# Minibinder design against EspC

The target was the excreted virulence factor EspC (type VII ESX diderm) from Actinoplanes.

Target sequence: MAHDDGIVALDVYHLWVAGSKLLPGVADQFRAARDELTRSAGYDEVFRRSPSIGGTFHGPAHAGWTRFREAMIDALNDSETNMTAAADALCLAARELENTDVMNGRSIEDFTGDGSGGQY

Starting binder: MRAKELIKRAIRQVKSMLARFIELDRELSGDDDPDSNPLIATFVKMLRKLYKKAKEILKEIEEI

Predicted starting complex, target first:
Amino acid sequence: MAHDDGIVALDVYHLWVAGSKLLPGVADQFRAARDELTRSAGYDEVFRRSPSIGGTFHGPAHAGWTRFREAMIDALNDSETNMTAAADALCLAARELENTDVMNGRSIEDFTGDGSGGQY
Amino acid sequence: MRAKELIKRAIRQVKSMLARFIELDRELSGDDDPDSNPLIATFVKMLRKLYKKAKEILKEIEEI
Repeated sequence: MAHDDGIVALDVYHLWVAGSKLLPGVADQFRAARDELTRSAGYDEVFRRSPSIGGTFHGPAHAGWTRFREAMIDALNDSETNMTAAADALCLAARELENTDVMNGRSIEDFTGDGSGGQY
Repeated sequence: MRAKELIKRAIRQVKSMLARFIELDRELSGDDDPDSNPLIATFVKMLRKLYKKAKEILKEIEEI
């Protein structure tokens, strides 16, 4: 029948992959979005489709854009930080489970994606 | 576990950011010029990808 040890070992592997690869990838994408938004300060002309002096985005709204942009940058930074912390927590959890013999003597590396046969 | 809460927090932030970018785009477009702002559209696209990916990862670890 199903091996409970095998199911738990796969869960440890999935935690490790999420923490060591998937969440760091998401954190990198948050940083890329932040960097792109940081570079956008020089693109005010992109918002000039309503060029009248009273246009909502330009003129009085330009100060609002600056505050909006900075708030979004801060939120992207917070999201990156949260994803990085979550990644670290998952890696730690996977290693703690590995160290309690839940893996039946196996290691996370036995399941990782070097696929060509981990080294002996 | 704490990692799930941190991921949920980031997802809520992305959802909030999406809503604010979309509302800003509507305010800037106006009835006379309904075209989406290309810069805002770029960020909405990036945030939607982030939202989807983060939710997928959360779903995977919630099954554990």

All structures were modeled, so every effect on binding is a prediction rather than a measurement.

## 1. Positions 24 and 43

L to V at position 24 and F to N at position 43 probably left the binder binding much less tightly. L24 had packed against target F57, W65 and F68, and F43 against target E36 and L37. No reliable pose emerged. Both edits removed nonpolar surface, so either could have been responsible.

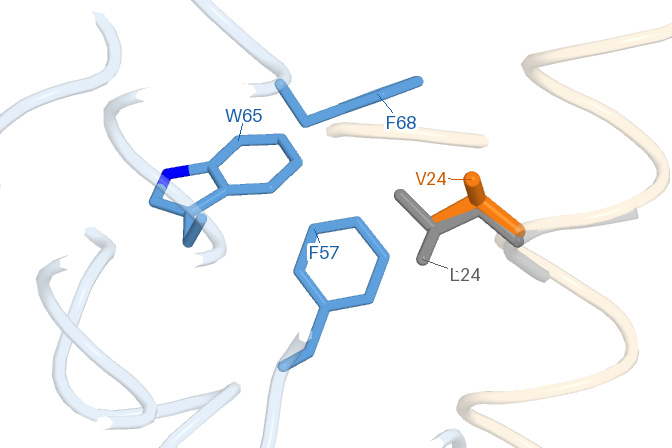
L to V at position 24 near target F57, W65 and F68, with the old side chain gray, the new one orange and target residues blue. These views use one predicted model apiece and draw its polar contacts as dashes; only those that persist from model to model count as bonds in the text.

## 2. Positions 3 and 7

When A to L at position 3 and I to V at position 7 were introduced, predicted binding was greatly weakened. In the first helix, A3 had rested on target A86 and L90, and I7 on target L23, M83 and A86. The variant could not be placed confidently, leaving crowding by leucine and underfilling by valine as possible explanations.

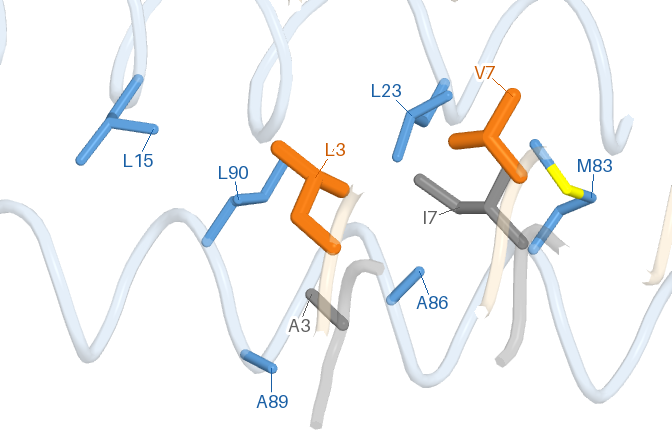
A to L at position 3 and I to V at position 7, near target L23, M83, A86 and L90.

## 3. Positions 36 and 43

With S to I at position 36 and F to L at position 43, the binder was predicted to underperform the parent sequence. Loop residue 36 gained a contact with target F47, while binder L28 lost one. L43 kept target L37 but no longer reached E36, suggesting that leucine covered this patch less fully than an aromatic ring.

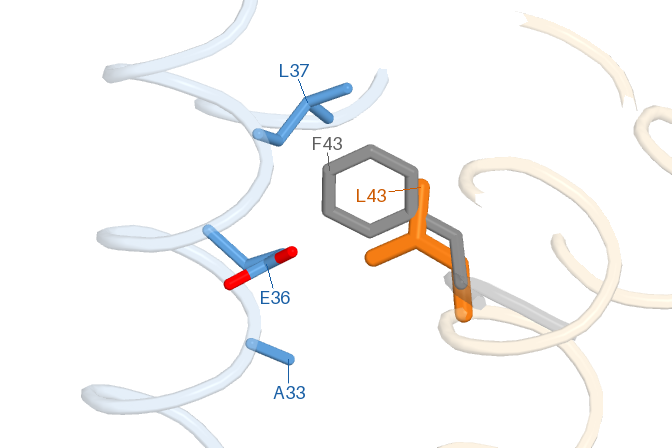
F to L at position 43, near target A33, E36 and L37.

## 4. Positions 13 and 50

The predicted effect of Q to N at position 13 and L to R at position 50 was to weaken binding sharply. Residue 13 exchanged a hydrogen bond to target S79 for packing on M83. R50 hydrogen-bonded to target Q29 and touched A32 and A33, but gave up leucine's packing on V26 and F30. The pose shifted, perhaps because a charged group suited this largely nonpolar site poorly.

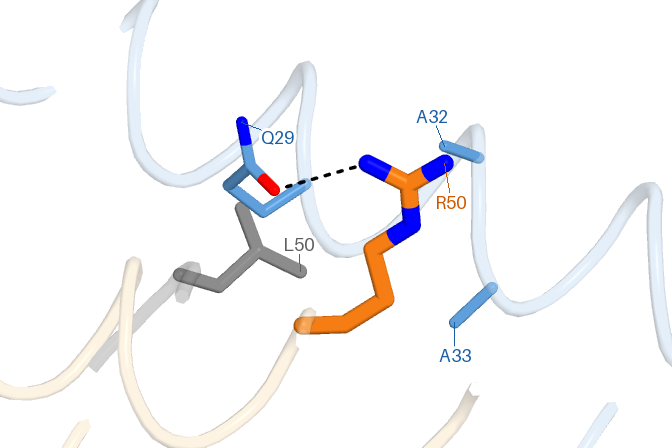
L to R at position 50 near target Q29, A32 and A33, with the old binder superimposed on the new pose.

## 5. Positions 10 and 37

A to E at position 10 and N to Q at position 37 probably loosened binding. E10 kept alanine's contacts with target S79 and M83 and formed hydrogen bonds to S79 and N82, while binder Q13 lost its bond to S79. Loop residue 37 only grazed the target in either form. Burying a larger, charged side chain may have cost more than the new bonds returned.

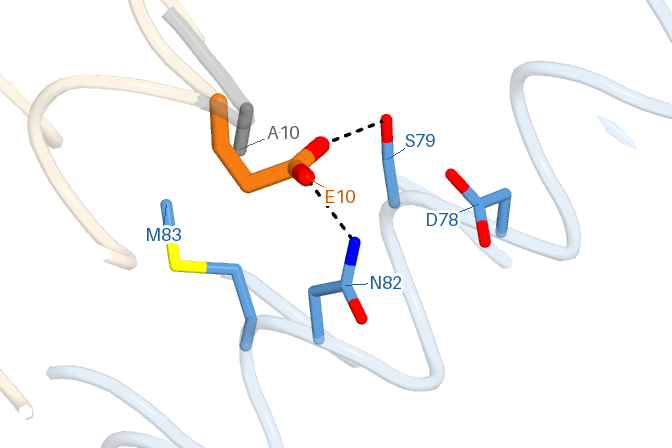
A to E at position 10, near target S79, N82 and M83.

## 6. Positions 24 and 36

When L to M at position 24 and S to I at position 36 were introduced, predicted binding improved, and the variant became the parent sequence. M24 packed on target W65 and F68 but lost F57, and residue 36 made no lasting contact before or after. Flexible methionine may have fitted the aromatic rings better, although the contacts did not explain the gain or show which edit produced it.

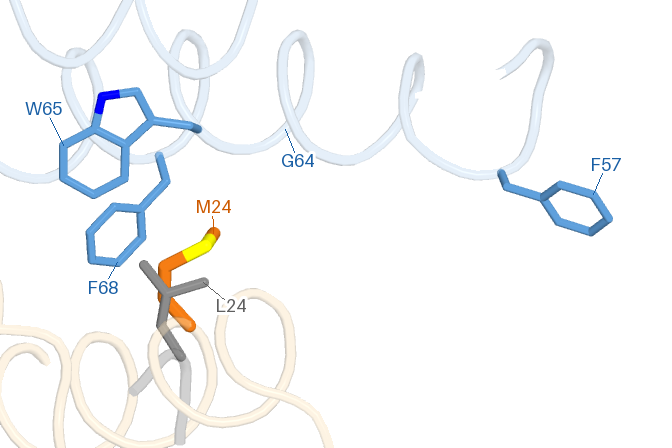
L to M at position 24, near target F57, W65 and F68.

## 7. Positions 28 and 64

With L to M at position 28 and I to V at position 64, the binder appeared in the model to fall behind the parent sequence. Residue 28 moved from target F47 to V46 and W65, adding a backbone hydrogen bond to R49. The terminal V64 touched target D11 and L15, as isoleucine had. These contacts offered no clear reason for the decline.

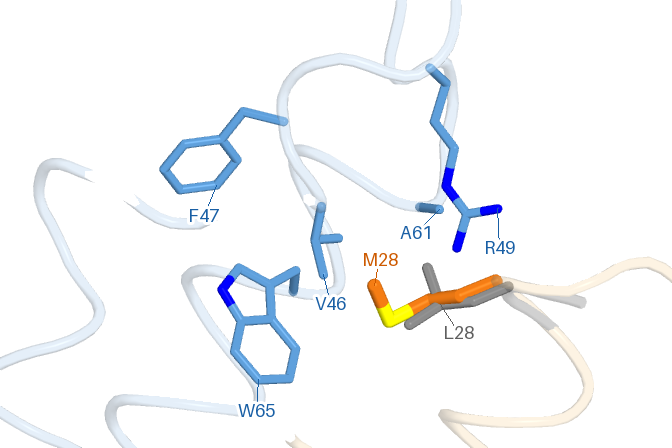
L to M at position 28, near target V46, F47, R49 and W65.

## 8. Positions 13 and 21

What Q to P at position 13 and F to Y at position 21 did to predicted binding was weaken it greatly. Residue 13 lost its hydrogen bonds to target S79 and N82. Whereas F21 had packed on target F68 and M72, Y21 only brushed F68, and the pose shifted. Proline may have distorted the first helix, and the tyrosine hydroxyl may have been unwelcome on a nonpolar surface.

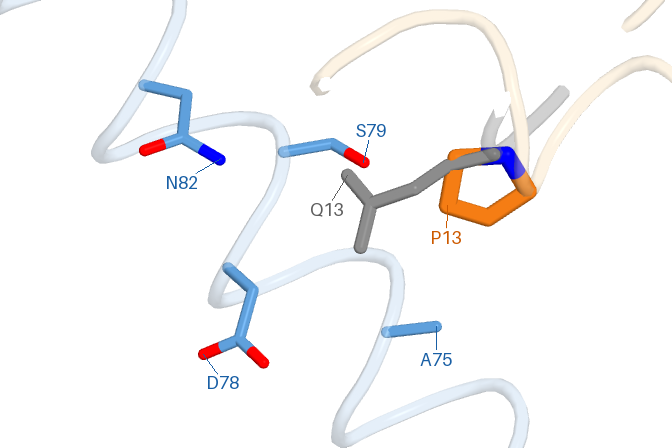
Q to P at position 13, near target A75, S79 and N82.

## 9. Positions 6 and 50

L to S at position 6 and L to N at position 50 probably made binding much weaker. L6 had spanned target N82, A85 and A86, whereas S6 reached only A86. N50 retained target V26, Q29 and F30, but presented a polar amide to them. Lost hydrophobic burial at either position was a plausible cause.

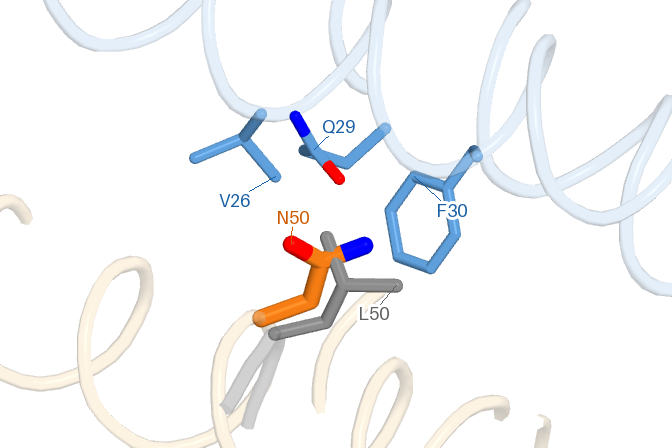
L to N at position 50, near target V26, Q29 and F30.

## 10. Positions 28 and 50

When L to V at position 28 and L to F at position 50 were introduced, predicted binding fell steeply. The shorter V28 lost target F47, and F50 kept target Q29 and F30 while trading V26 for A33. Binder M1 and I61 lost target L90 and L15, respectively, hinting that the bulky ring disturbed how the helices sat.

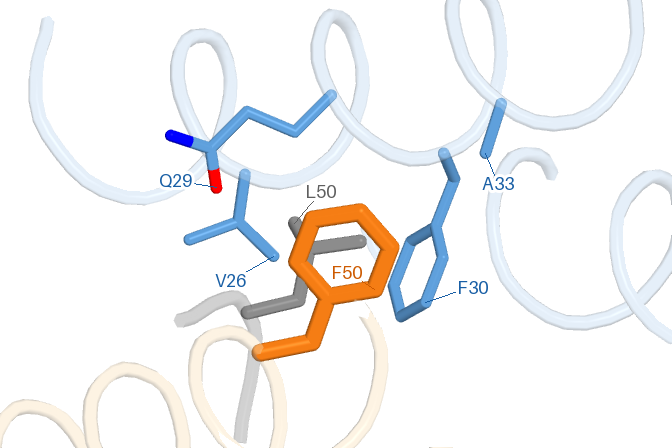
L to F at position 50, near target V26, Q29, F30 and A33.

## 11. Positions 6 and 10

With L to F at position 6 and A to L at position 10, the binder was predicted to fall far short of the parent sequence. L6 had lain against target N82, A85 and A86, and A10 against target M83. Modeling gave no trustworthy pose. Enlarging side chains one helical turn apart may have overcrowded a closely packed face.

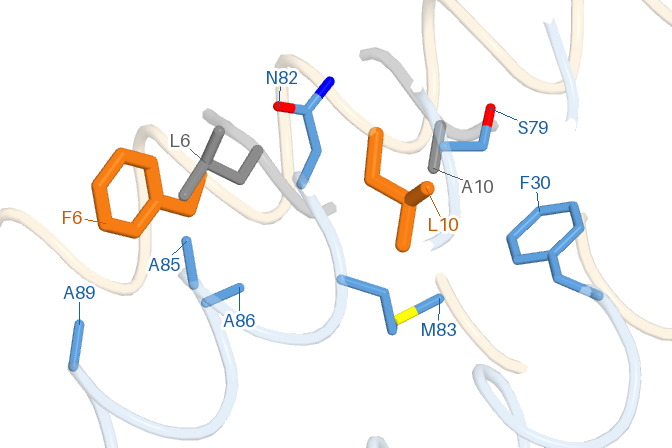
L to F at position 6 and A to L at position 10, near target N82, M83, A85 and A86.

## 12. Positions 21 and 46

The computed effect of F to L at position 21 and M to N at position 46 was a large loss of binding. L21 kept target M72 but lost F68. Residue 46 exchanged packing on target A33 for a hydrogen bond to E36, and the pose shifted. The new bond apparently did not compensate for the reduced nonpolar packing.

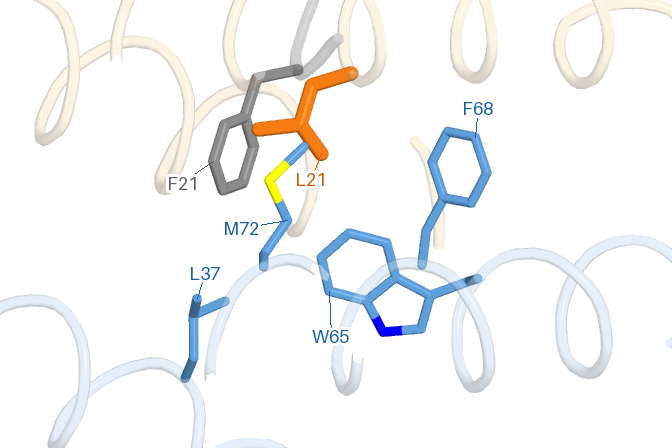
F to L at position 21, near target F68 and M72.

## 13. Positions 13 and 50

Q to A at position 13 and L to I at position 50 probably tightened binding, and this variant became the parent sequence. A13 gave up the hydrogen bonds to target S79 and N82, while I50 kept target Q29 and F30 but lost V26. Binder A10 gained target F30, and binder M46 gained target A32. Helix-favoring alanine and the differently branched isoleucine may have allowed closer seating, but neither was tested alone.

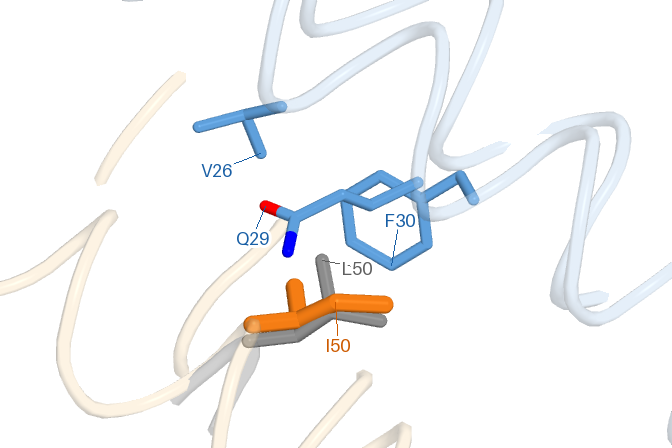
L to I at position 50, near target V26, Q29 and F30.

## 14. Positions 20 and 64

When R to A at position 20 and I to V at position 64 were introduced, predicted binding was much weakened. Residue 20 still touched target F68 and M72, and residue 64 still touched target D11 and L15. The unchanged partners did not explain the loss, though both shorter side chains presumably buried less surface.

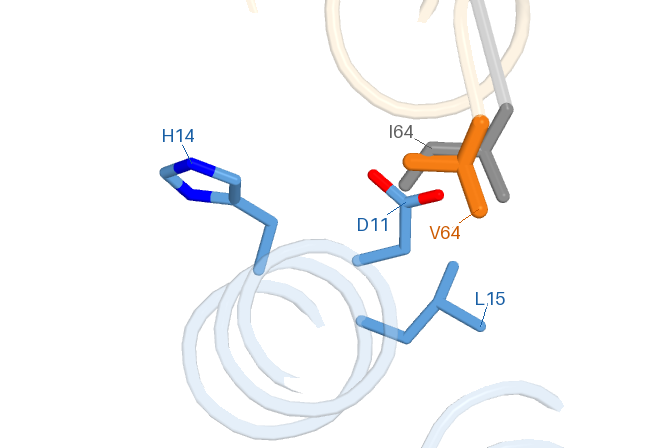
I to V at position 64, near target D11, H14 and L15.

## 15. Positions 20 and 49

With R to K at position 20 and K to Q at position 49, the binder was expected to underperform the parent sequence. K20 preserved the charge and the contact with target M72 but lost F68. Residue 49 remained only lightly in touch with target Q29. Arginine's long chain and flat guanidinium group may have covered the aromatic ring better.

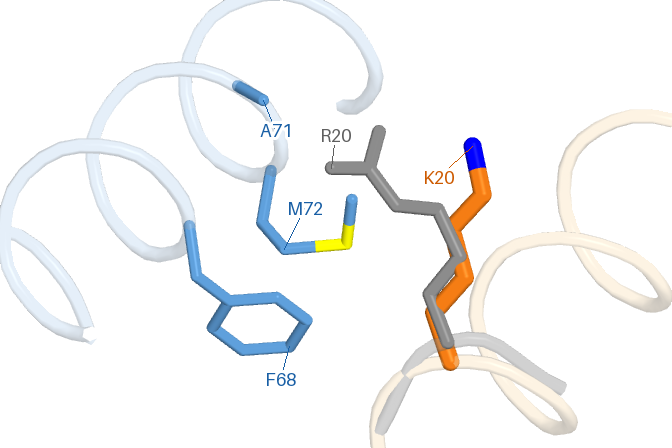
R to K at position 20, near target F68, A71 and M72.

## 16. Positions 1 and 40

What M to N at position 1 and I to L at position 40 did to predicted binding was reduce it severely. M1 had packed on target L90, and I40 on target W65. The variant's placement was too uncertain to tell whether the polar terminus or the altered branching mattered more.

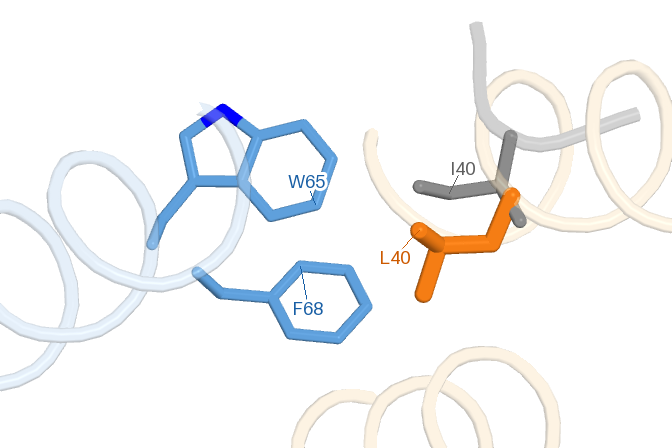
I to L at position 40, near target W65 and F68.

## Final design and target preferences

The best design came from round 13. It carried Q to A at position 13, L to M at position 24, S to I at position 36 and L to I at position 50. It had a confidently modeled interface and was predicted to bind far better than the starting binder.

Final binder: MRAKELIKRAIRAVKSMLARFIEMDRELSGDDDPDINPLIATFVKMLRKIYKKAKEILKEIEEI

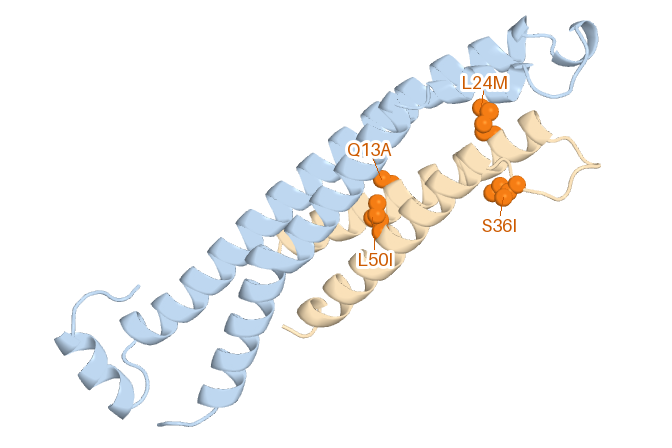
The final complex, with the target pale blue, the binder pale orange and side chains that differ from the start as orange spheres.

The predictions favored a largely nonpolar face across two helices, although paired edits made each positional preference an inference. On the first helix, they favored small alanines at positions 3 and 10, with L6 and I7 alongside, against the target surface around M83, A86 and L90. Binder R20, F21 and M24 supplied long or aromatic side chains for target W65, F68 and M72. Position 13 did well as alanine, without hydrogen bonds.

On the second helix, the favored residues were I40 against target W65, F43 against E36 and L37, M46 against A32 and A33, and a branched aliphatic residue at position 50 against Q29 and F30. Binder V14, M17, L39, K53, I57 and I61 also contributed contacts but were never varied.

The predictions argued against enlarging the close-packed alanines, placing proline in the first helix, or shortening residues 20, 24 and 64. They also disfavored polar or aromatic side chains at position 50, and trading nonpolar packing for new hydrogen bonds.